# Designing an antibody Fv against a DUF469 protein

The target is a DUF469 domain-containing protein from Gammaproteobacteria: MSKPKSRRLQKKLYLGEFTEYGFMLSCSLGLESDQDFSKLLDQFISLIESRDLVMAGGGDKTQFEAFIWSAHRYGSATQEDIAVITAWFKALPSVDQLKVSELVDANYGVSF

The starting Fv, with its heavy chain (HC) and light chain (LC) each numbered sequentially: VH: EVQLVQSGAEVKKPGSSVKVSCKASGGTFRKYNISWVRQAPGQGLEWMGGIATIYGTTNYAQKFQGRVTITADESTSTAYMELSSLRSEDTAVYYCARIRFYTFLIFSWGQGTLVTVSS VL: NFMLTQPHSVSESPGKTVTISCTRSSGDIRLDPVYWYQQRPGSAPTTVIYRRDERPSGVPDRFSGSIDSSSNSASLTISGLKTEDEADYYCQSANFKEKQAVFGGGTKLTVL

In silico complex, binder last:
Amino acid sequence: MSKPKSRRLQKKLYLGEFTEYGFMLSCSLGLESDQDFSKLLDQFISLIESRDLVMAGGGDKTQFEAFIWSAHRYGSATQEDIAVITAWFKALPSVDQLKVSELVDANYGVSF
Amino acid sequence: EVQLVQSGAEVKKPGSSVKVSCKASGGTFRKYNISWVRQAPGQGLEWMGGIATIYGTTNYAQKFQGRVTITADESTSTAYMELSSLRSEDTAVYYCARIRFYTFLIFSWGQGTLVTVSS
Amino acid sequence: NFMLTQPHSVSESPGKTVTISCTRSSGDIRLDPVYWYQQRPGSAPTTVIYRRDERPSGVPDRFSGSIDSSSNSASLTISGLKTEDEADYYCQSANFKEKQAVFGGGTKLTVL
């Protein structure tokens, strides 16, 4: 019979109340130059930093994908973060085929 | 308390294979994402590859593509790394590590397994 | 794939501050987070830094990480240097697109 994990162990493992949630996004881009992509990236980084979010991602002038989660230990991205970032991308004329996931466990992962 | 316990040291001849095990405890193994990292004597850390156990999907470093196979057995909570066609430069300490699924942050390391390849 | 370049060695006196750099050869350093590991002789590495305000339990707050986008580099800063800080230090990032982990070459810190 397994025993409940202690709060200390749950904290060390990022489980239960210490679960950290993030989300994925991906899109096609119709940018003309690598400099245009770099400018878009600077703007997006400013946006996610303003919301205390971080990312892991990649892209070029034709496509972008990223995983986005909280900058804070034991923090999570929120539905409002998803809405704001979704709206930001939708307002860009160069963006197409935008896909944004539901919140998922940033440490253990689930199907996207 | 989460622990990764690796199999014992091995001495191998060139051209043979080695299979190192990594048994996990203290968590739900199905959720574990396991990477393998090696370190030759006096050298730095080198990522070899990993497995997302829930999906069974693997990714390998280009250098080891074709020689490394990483597997997992949920029933025993054990991951395995097999390196074939061993050469003397494969002499190293091999670590398994639990990682964050999307970003490869290492949460914990196994104790390491020394594999010595000598004629 | 990109490379992460670290100085081979650094040294400094107890009580002083040392900075270890980690320069990314291609792609924006901000796209993928940079983590730092400490390895003492004969031991497995341990995590020292894994986000801007987060250290694992037991890692003192005199360890800090930073990003400098103009030089495309990350840095580990250790203030109030102690003799037990003498170790090898590795930065690590990921290539998100190719699903590859990338380690820096490592830096030997000597405390004299």

All structures and binding outcomes here are predictions of interface quality, with no experiment behind them.

## Step 1: LC D53F

How would you characterise the impact of LC D53F on the bound state? Its predicted stability is about the same. Neither aspartate nor phenylalanine at this CDR-L2 position keeps a steady hold on the target, and a new hydrogen bond from LC Tyr50 to target Arg73 makes no evident difference. The starting Fv remains the template, the best design so far.

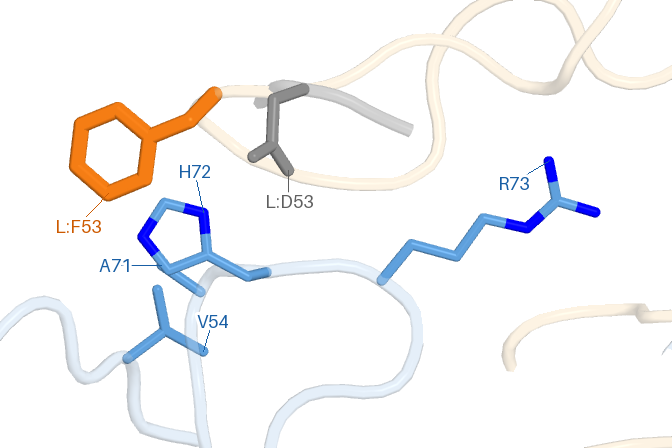
LC D53F near target Ala71, His72 and Arg73, with the old side chain gray, the new one orange and target residues blue. The close-ups each come from a single predicted structure, whose polar contacts are dashed; the discussion ignores those that don't recur across predictions.

## Step 2: HC K31V

Does the HC K31V variant show enhanced affinity over the template? No, predicted affinity is comparable. In CDR-H1, lysine rests against target Tyr108; valine does too, and also reaches Phe112. The contact apparently needs no positive charge, but the mutation is not kept.

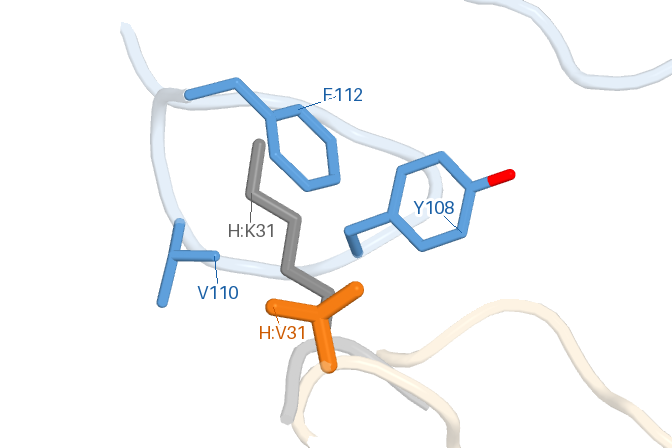
HC K31V with target Tyr108, Val110 and Phe112.

## Step 3: HC Y102M

Would HC Y102M be expected to raise or lower binding? Neither, most likely, so the template stands. This CDR-H3 tyrosine lies against target Met24, Phe67, Val104, Ala106 and Gly109, and hydrogen-bonds to the Val110 backbone. Methionine keeps only Met24 and Phe67, which suggests that covering this hydrophobic patch is one adequate way to fill the site.

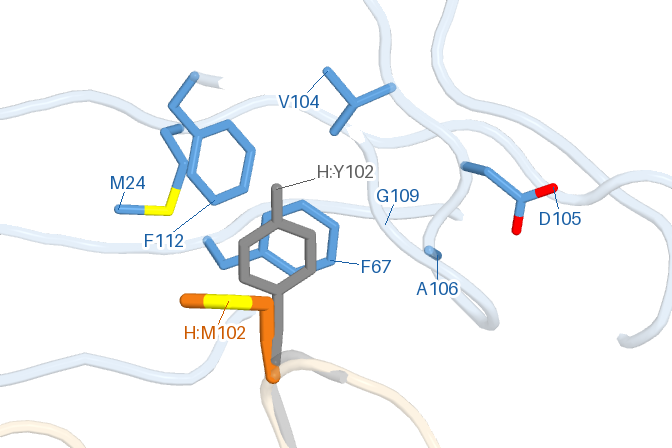
HC Y102M with target Met24, Phe67, Val104, Ala106 and Gly109.

## Step 4: LC R30I

Should LC R30I be considered a gain-of-binding variant? No, it is predicted to lose a great deal of binding. In CDR-L1, Arg30 forms a salt bridge with target Asp42 and leans on Ile45. Isoleucine cannot pair with an acid, a plausible cause of the loss, although the variant cannot be placed reliably enough to read its contacts. Arginine stays.

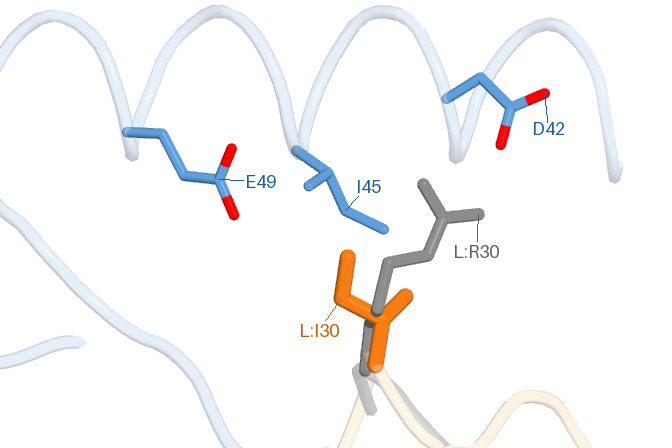
LC R30I with target Asp42, Ile45 and Glu49.

## Step 5: HC F101L

Does HC F101L weaken binding? No, modelled binding looks unaffected, and the template is unchanged. In CDR-H3, Phe101 shares a backbone hydrogen bond with target Asn107 and contacts Tyr108 and Gly109, a stretch that leucine only grazes. HC Tyr102 also lets go of target Val104 and Ala106, while LC Arg51 gains a hydrogen bond to the target's Ala71 backbone. The phenyl ring seems dispensable.

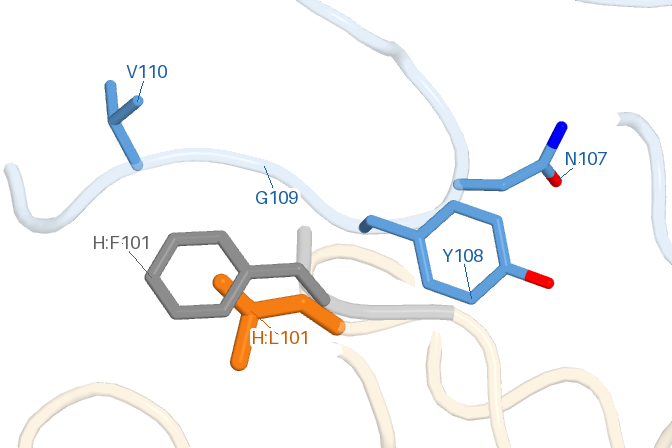
HC F101L with target Asn107, Tyr108, Gly109 and Val110.

## Step 6: LC R51Y

How, does LC R51Y change binding? It leaves predicted binding about as it is. In CDR-L2, Arg51 makes a salt bridge with target Glu20 and a hydrogen bond to the Ser70 backbone. Tyrosine instead settles against target Trp69, and HC Tyr55 loses target Val110. Aromatic packing may make up for the polar bonds, but the template keeps arginine.

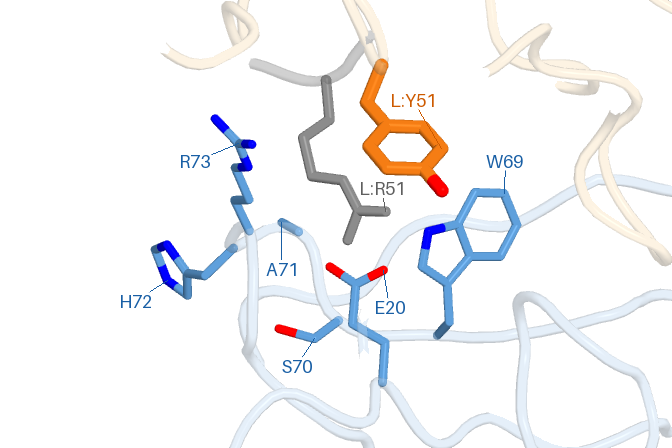
LC R51Y with target Glu20, Trp69 and Ser70.

## Step 7: LC F96R

What is the impact of LC F96R on the bound state? It is predicted to be destabilised, so the mutation is dropped. In CDR-L3, Phe96 covers target strand residues Met24, Ala56, Gly57, Glu65, Ala66 and Phe67. This mostly nonpolar surface probably suits a ring better than a charge, despite Glu65. The variant's position on the target is uncertain, so the inference rests on the old contacts.

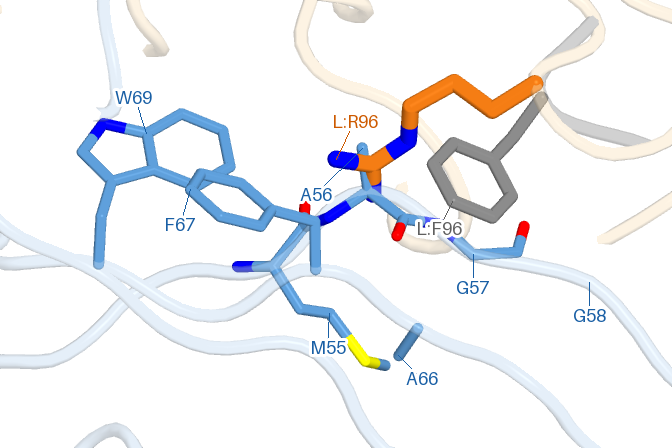
LC F96R laid onto the template's pose, with target Ala56, Gly57, Ala66 and Phe67.

## Step 8: LC K97L

Does LC K97L enhance affinity over the template? Yes, predicted affinity is enhanced. At this CDR-L3 position, lysine only brushes target Gln63 and Glu65, whereas leucine sits against Gly58 and Glu65. A compact hydrophobic side chain probably fits these strands better than a flexible lysine that forms no salt bridge. The variant becomes the template.

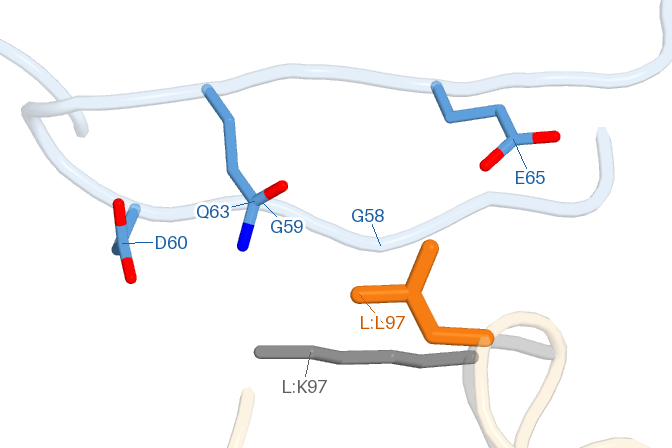
LC K97L with target Gly58, Gln63 and Glu65.

## Step 9: LC D32Q

Relative to this template, would LC D32Q be expected to raise or lower binding? Raise it, most likely, and the mutation is carried forward. In CDR-L1, aspartate hardly reaches target Ala56 and Gly57, while glutamine packs against Ala56. A longer, uncharged side chain may suit that nonpolar spot.

The heavy chain shifts too, so the benefit need not be local. HC Ala52 meets target Ser111, and HC Asn59 and Ile99 meet target Phe112. HC Phe101 gives up its backbone bond to target Asn107 and its contacts with Tyr108 and Gly109.

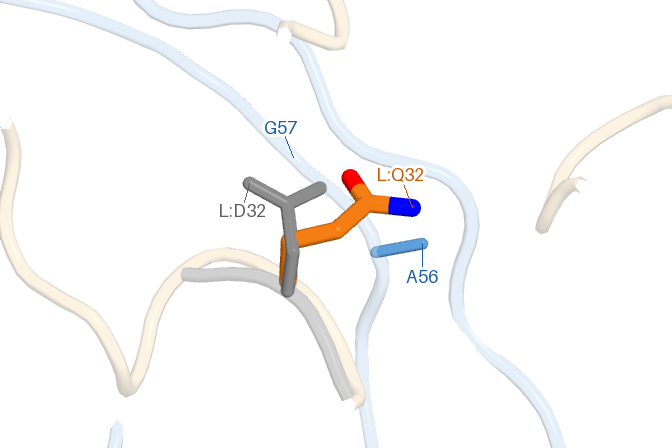
LC D32Q with target Ala56 and Gly57.

## Step 10: LC L31M

Does LC L31M count as a gain-of-binding variant? No, it is computed to be neutral. In CDR-L1, Leu31 nestles among target Leu41, Met55, Gly57 and Gly58, and its backbone hydrogen-bonds to that of Gly57. Methionine keeps all this and adds target Phe37 and Phe64. Losses elsewhere, including the hold of HC Ala52 and Tyr55 on target Ser111, may offset the extra reach. Leucine stays.

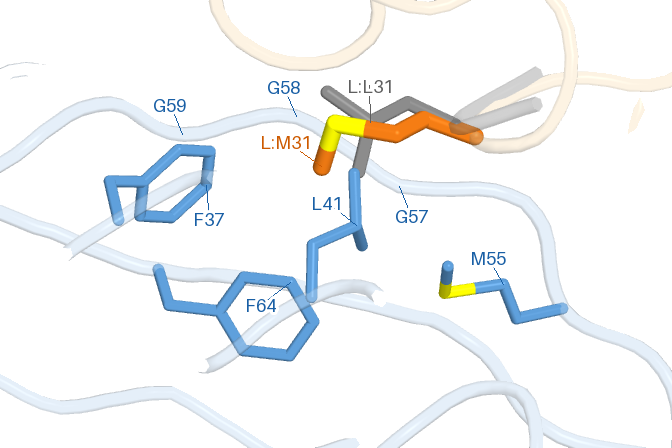
LC L31M with target Phe37, Leu41, Met55, Gly57 and Phe64.

## Step 11: HC Y102R

Does HC Y102R weaken binding? No, it looks unaffected in the prediction. In this template, tyrosine contacts target Met24 and Phe67. Arginine instead forms a salt bridge with target Glu65 and a hydrogen bond to the Ser111 backbone. A long side chain can apparently serve here through either packing or polar bonds. The template is retained.

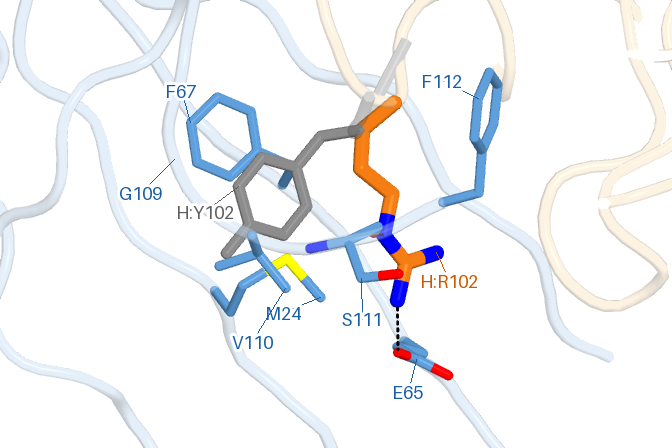
HC Y102R with target Met24, Glu65, Phe67 and Ser111.

## Step 12: HC F101Y

Briefly, what does HC F101Y do to binding? It leaves modelled binding much as it was. HC Phe101 now lies along target Val110, Ser111 and Phe112. Tyrosine returns to the earlier arrangement, bonding backbone to backbone with target Asn107 and touching Tyr108 and Gly109. Target Phe112 exchanges HC Asn59 and Ile99 for HC Ile54. This looks like an even trade, and it is not adopted.

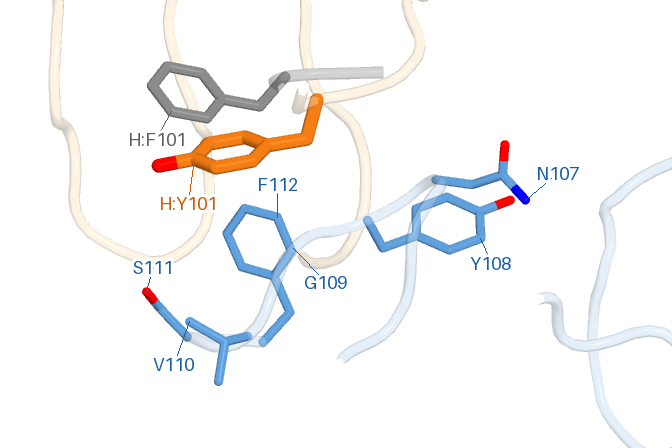
HC F101Y with the target stretch from Asn107 to Phe112.

## Step 13: LC F96Y

How would you describe the effect of LC F96Y on the bound state? Its computed stability is essentially unaltered. Tyrosine keeps the ring's contacts with target Ala56, Gly57, Glu65 and Ala66, but loses Met24. Set beside the arginine result, this suggests that an uncharged aromatic face is what suits the site. Phenylalanine remains.

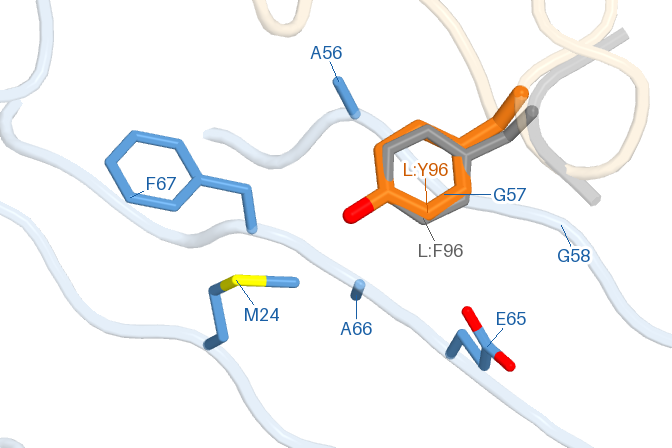
LC F96Y with target Met24, Ala56, Gly57, Glu65 and Ala66.

## Step 14: HC F101L

Does HC F101L show enhanced affinity over the present template? Yes, the predicted affinity is enhanced, and the mutation is kept. Phenylalanine contacts target Val110, Ser111 and Phe112, while leucine contacts Gly109, Ser111 and Phe112. LC Lys99 also reaches target Phe112, although HC Ala52 and Tyr55 release target Ser111 and HC Thr28 loses a hydrogen bond to target Lys5.

The same mutation is neutral in step 5, before LC K97L and D32Q. Leucine probably benefits from the way the target's C-terminal tail sits in the newer template.

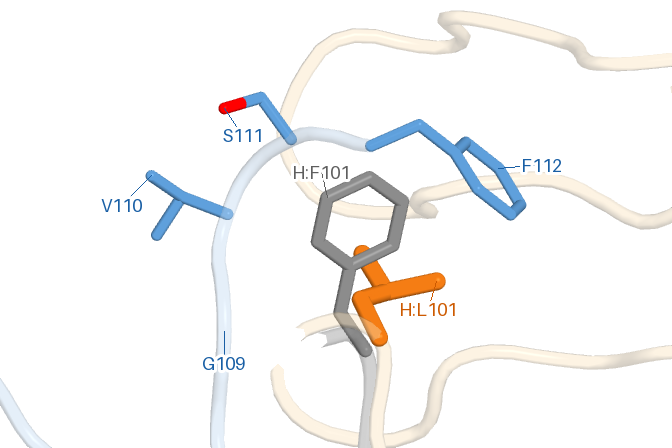
HC F101L with target Gly109, Val110, Ser111 and Phe112.

## Step 15: HC Y102G

Would you expect HC Y102G to raise or lower binding? Lower it, and by a lot, according to the prediction. Tyrosine here covers target Met24, Phe67, Val104 and Gly109 and hydrogen-bonds to the Val110 backbone. Glycine merely skims target Phe112, with which HC Phe104 loses contact. Since methionine and arginine are tolerated in earlier templates, the likely problem is an emptied site or a floppier loop. Tyrosine stays.

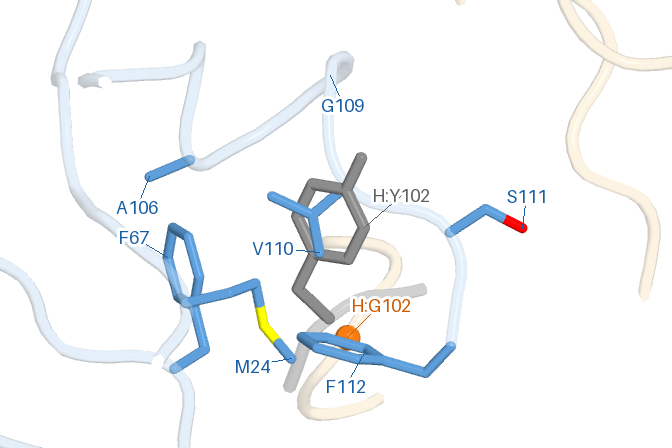
HC Y102G with target Met24, Phe67, Val110 and Phe112.

## Step 16: LC L31W

Is LC L31W a gain-of-binding variant? No, predicted binding falls sharply, and it is discarded. Tryptophan keeps leucine's contacts and backbone bond, adding target Phe37, Gly59 and Phe64. Meanwhile, HC Asn59 and Leu101 lose target Phe112. The local contacts do not explain so large a drop; perhaps the rigid ring strains a pocket to which flexible methionine can adapt.

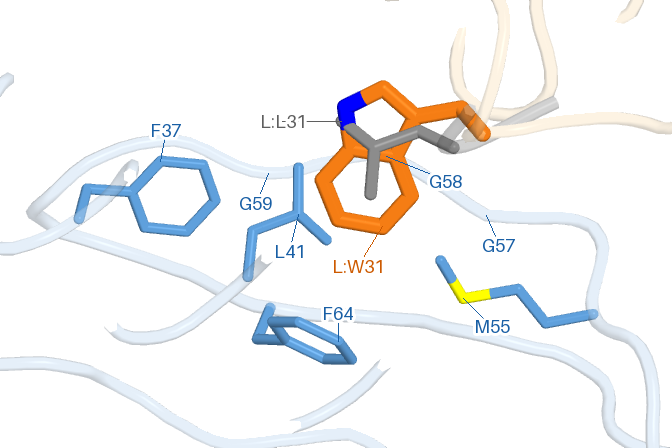
LC L31W with target Phe37, Leu41, Gly57, Gly59 and Phe64.

## Step 17: LC P33V

Does LC P33V weaken binding? Yes, it is predicted to do so severely, and proline is kept. In CDR-L1, Pro33 touches target Ala56. Valine touches both Ala56 and Trp69, but LC Gln32 loses its contact with target Ala56. These small changes hardly account for the outcome, so proline's main role may be to hold the loop in shape.

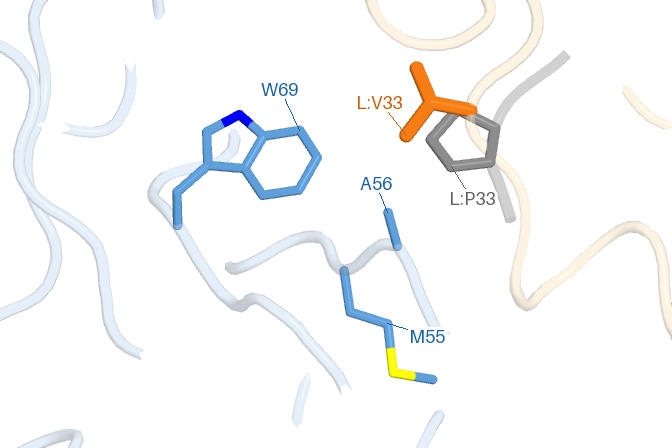
LC P33V with target Met55, Ala56 and Trp69.

## The design with LC K97L, LC D32Q and HC F101L

The best design carries these three mutations and has a confidently modelled interface. It is predicted to bind far better than the starting Fv: VH: EVQLVQSGAEVKKPGSSVKVSCKASGGTFRKYNISWVRQAPGQGLEWMGGIATIYGTTNYAQKFQGRVTITADESTSTAYMELSSLRSEDTAVYYCARIRLYTFLIFSWGQGTLVTVSS VL: NFMLTQPHSVSESPGKTVTISCTRSSGDIRLQPVYWYQQRPGSAPTTVIYRRDERPSGVPDRFSGSIDSSSNSASLTISGLKTEDEADYYCQSANFLEKQAVFGGGTKLTVL

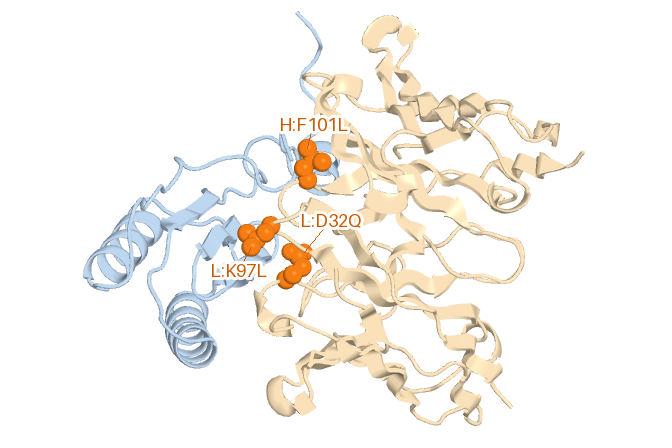
The whole final complex, with the target pale blue, the binder pale orange and the side chains changed by LC K97L, LC D32Q and HC F101L as orange spheres.

## What does this target want from a binder?

On the target's strands around Ala56, Gly57 and Gly58, the predictions favor uncharged side chains: an aromatic ring at LC 96, leucine at LC 97 and glutamine at LC 32. They also favor leucine or methionine at LC 31, proline at LC 33, and arginine at LC 30 to pair with target Asp42.

In CDR-H3, they favor a substantial side chain at HC 102, near target Met24 and Phe67, where tyrosine, methionine and arginine each serve. Leucine at HC 101, against the target's tail, helps once the light-chain mutations are present.

The changes to avoid are isoleucine at LC 30, tryptophan at LC 31, valine at LC 33, arginine at LC 96 and glycine at HC 102. Touching more of this target does not by itself improve predicted binding; side-chain fit and loop shape appear to matter more.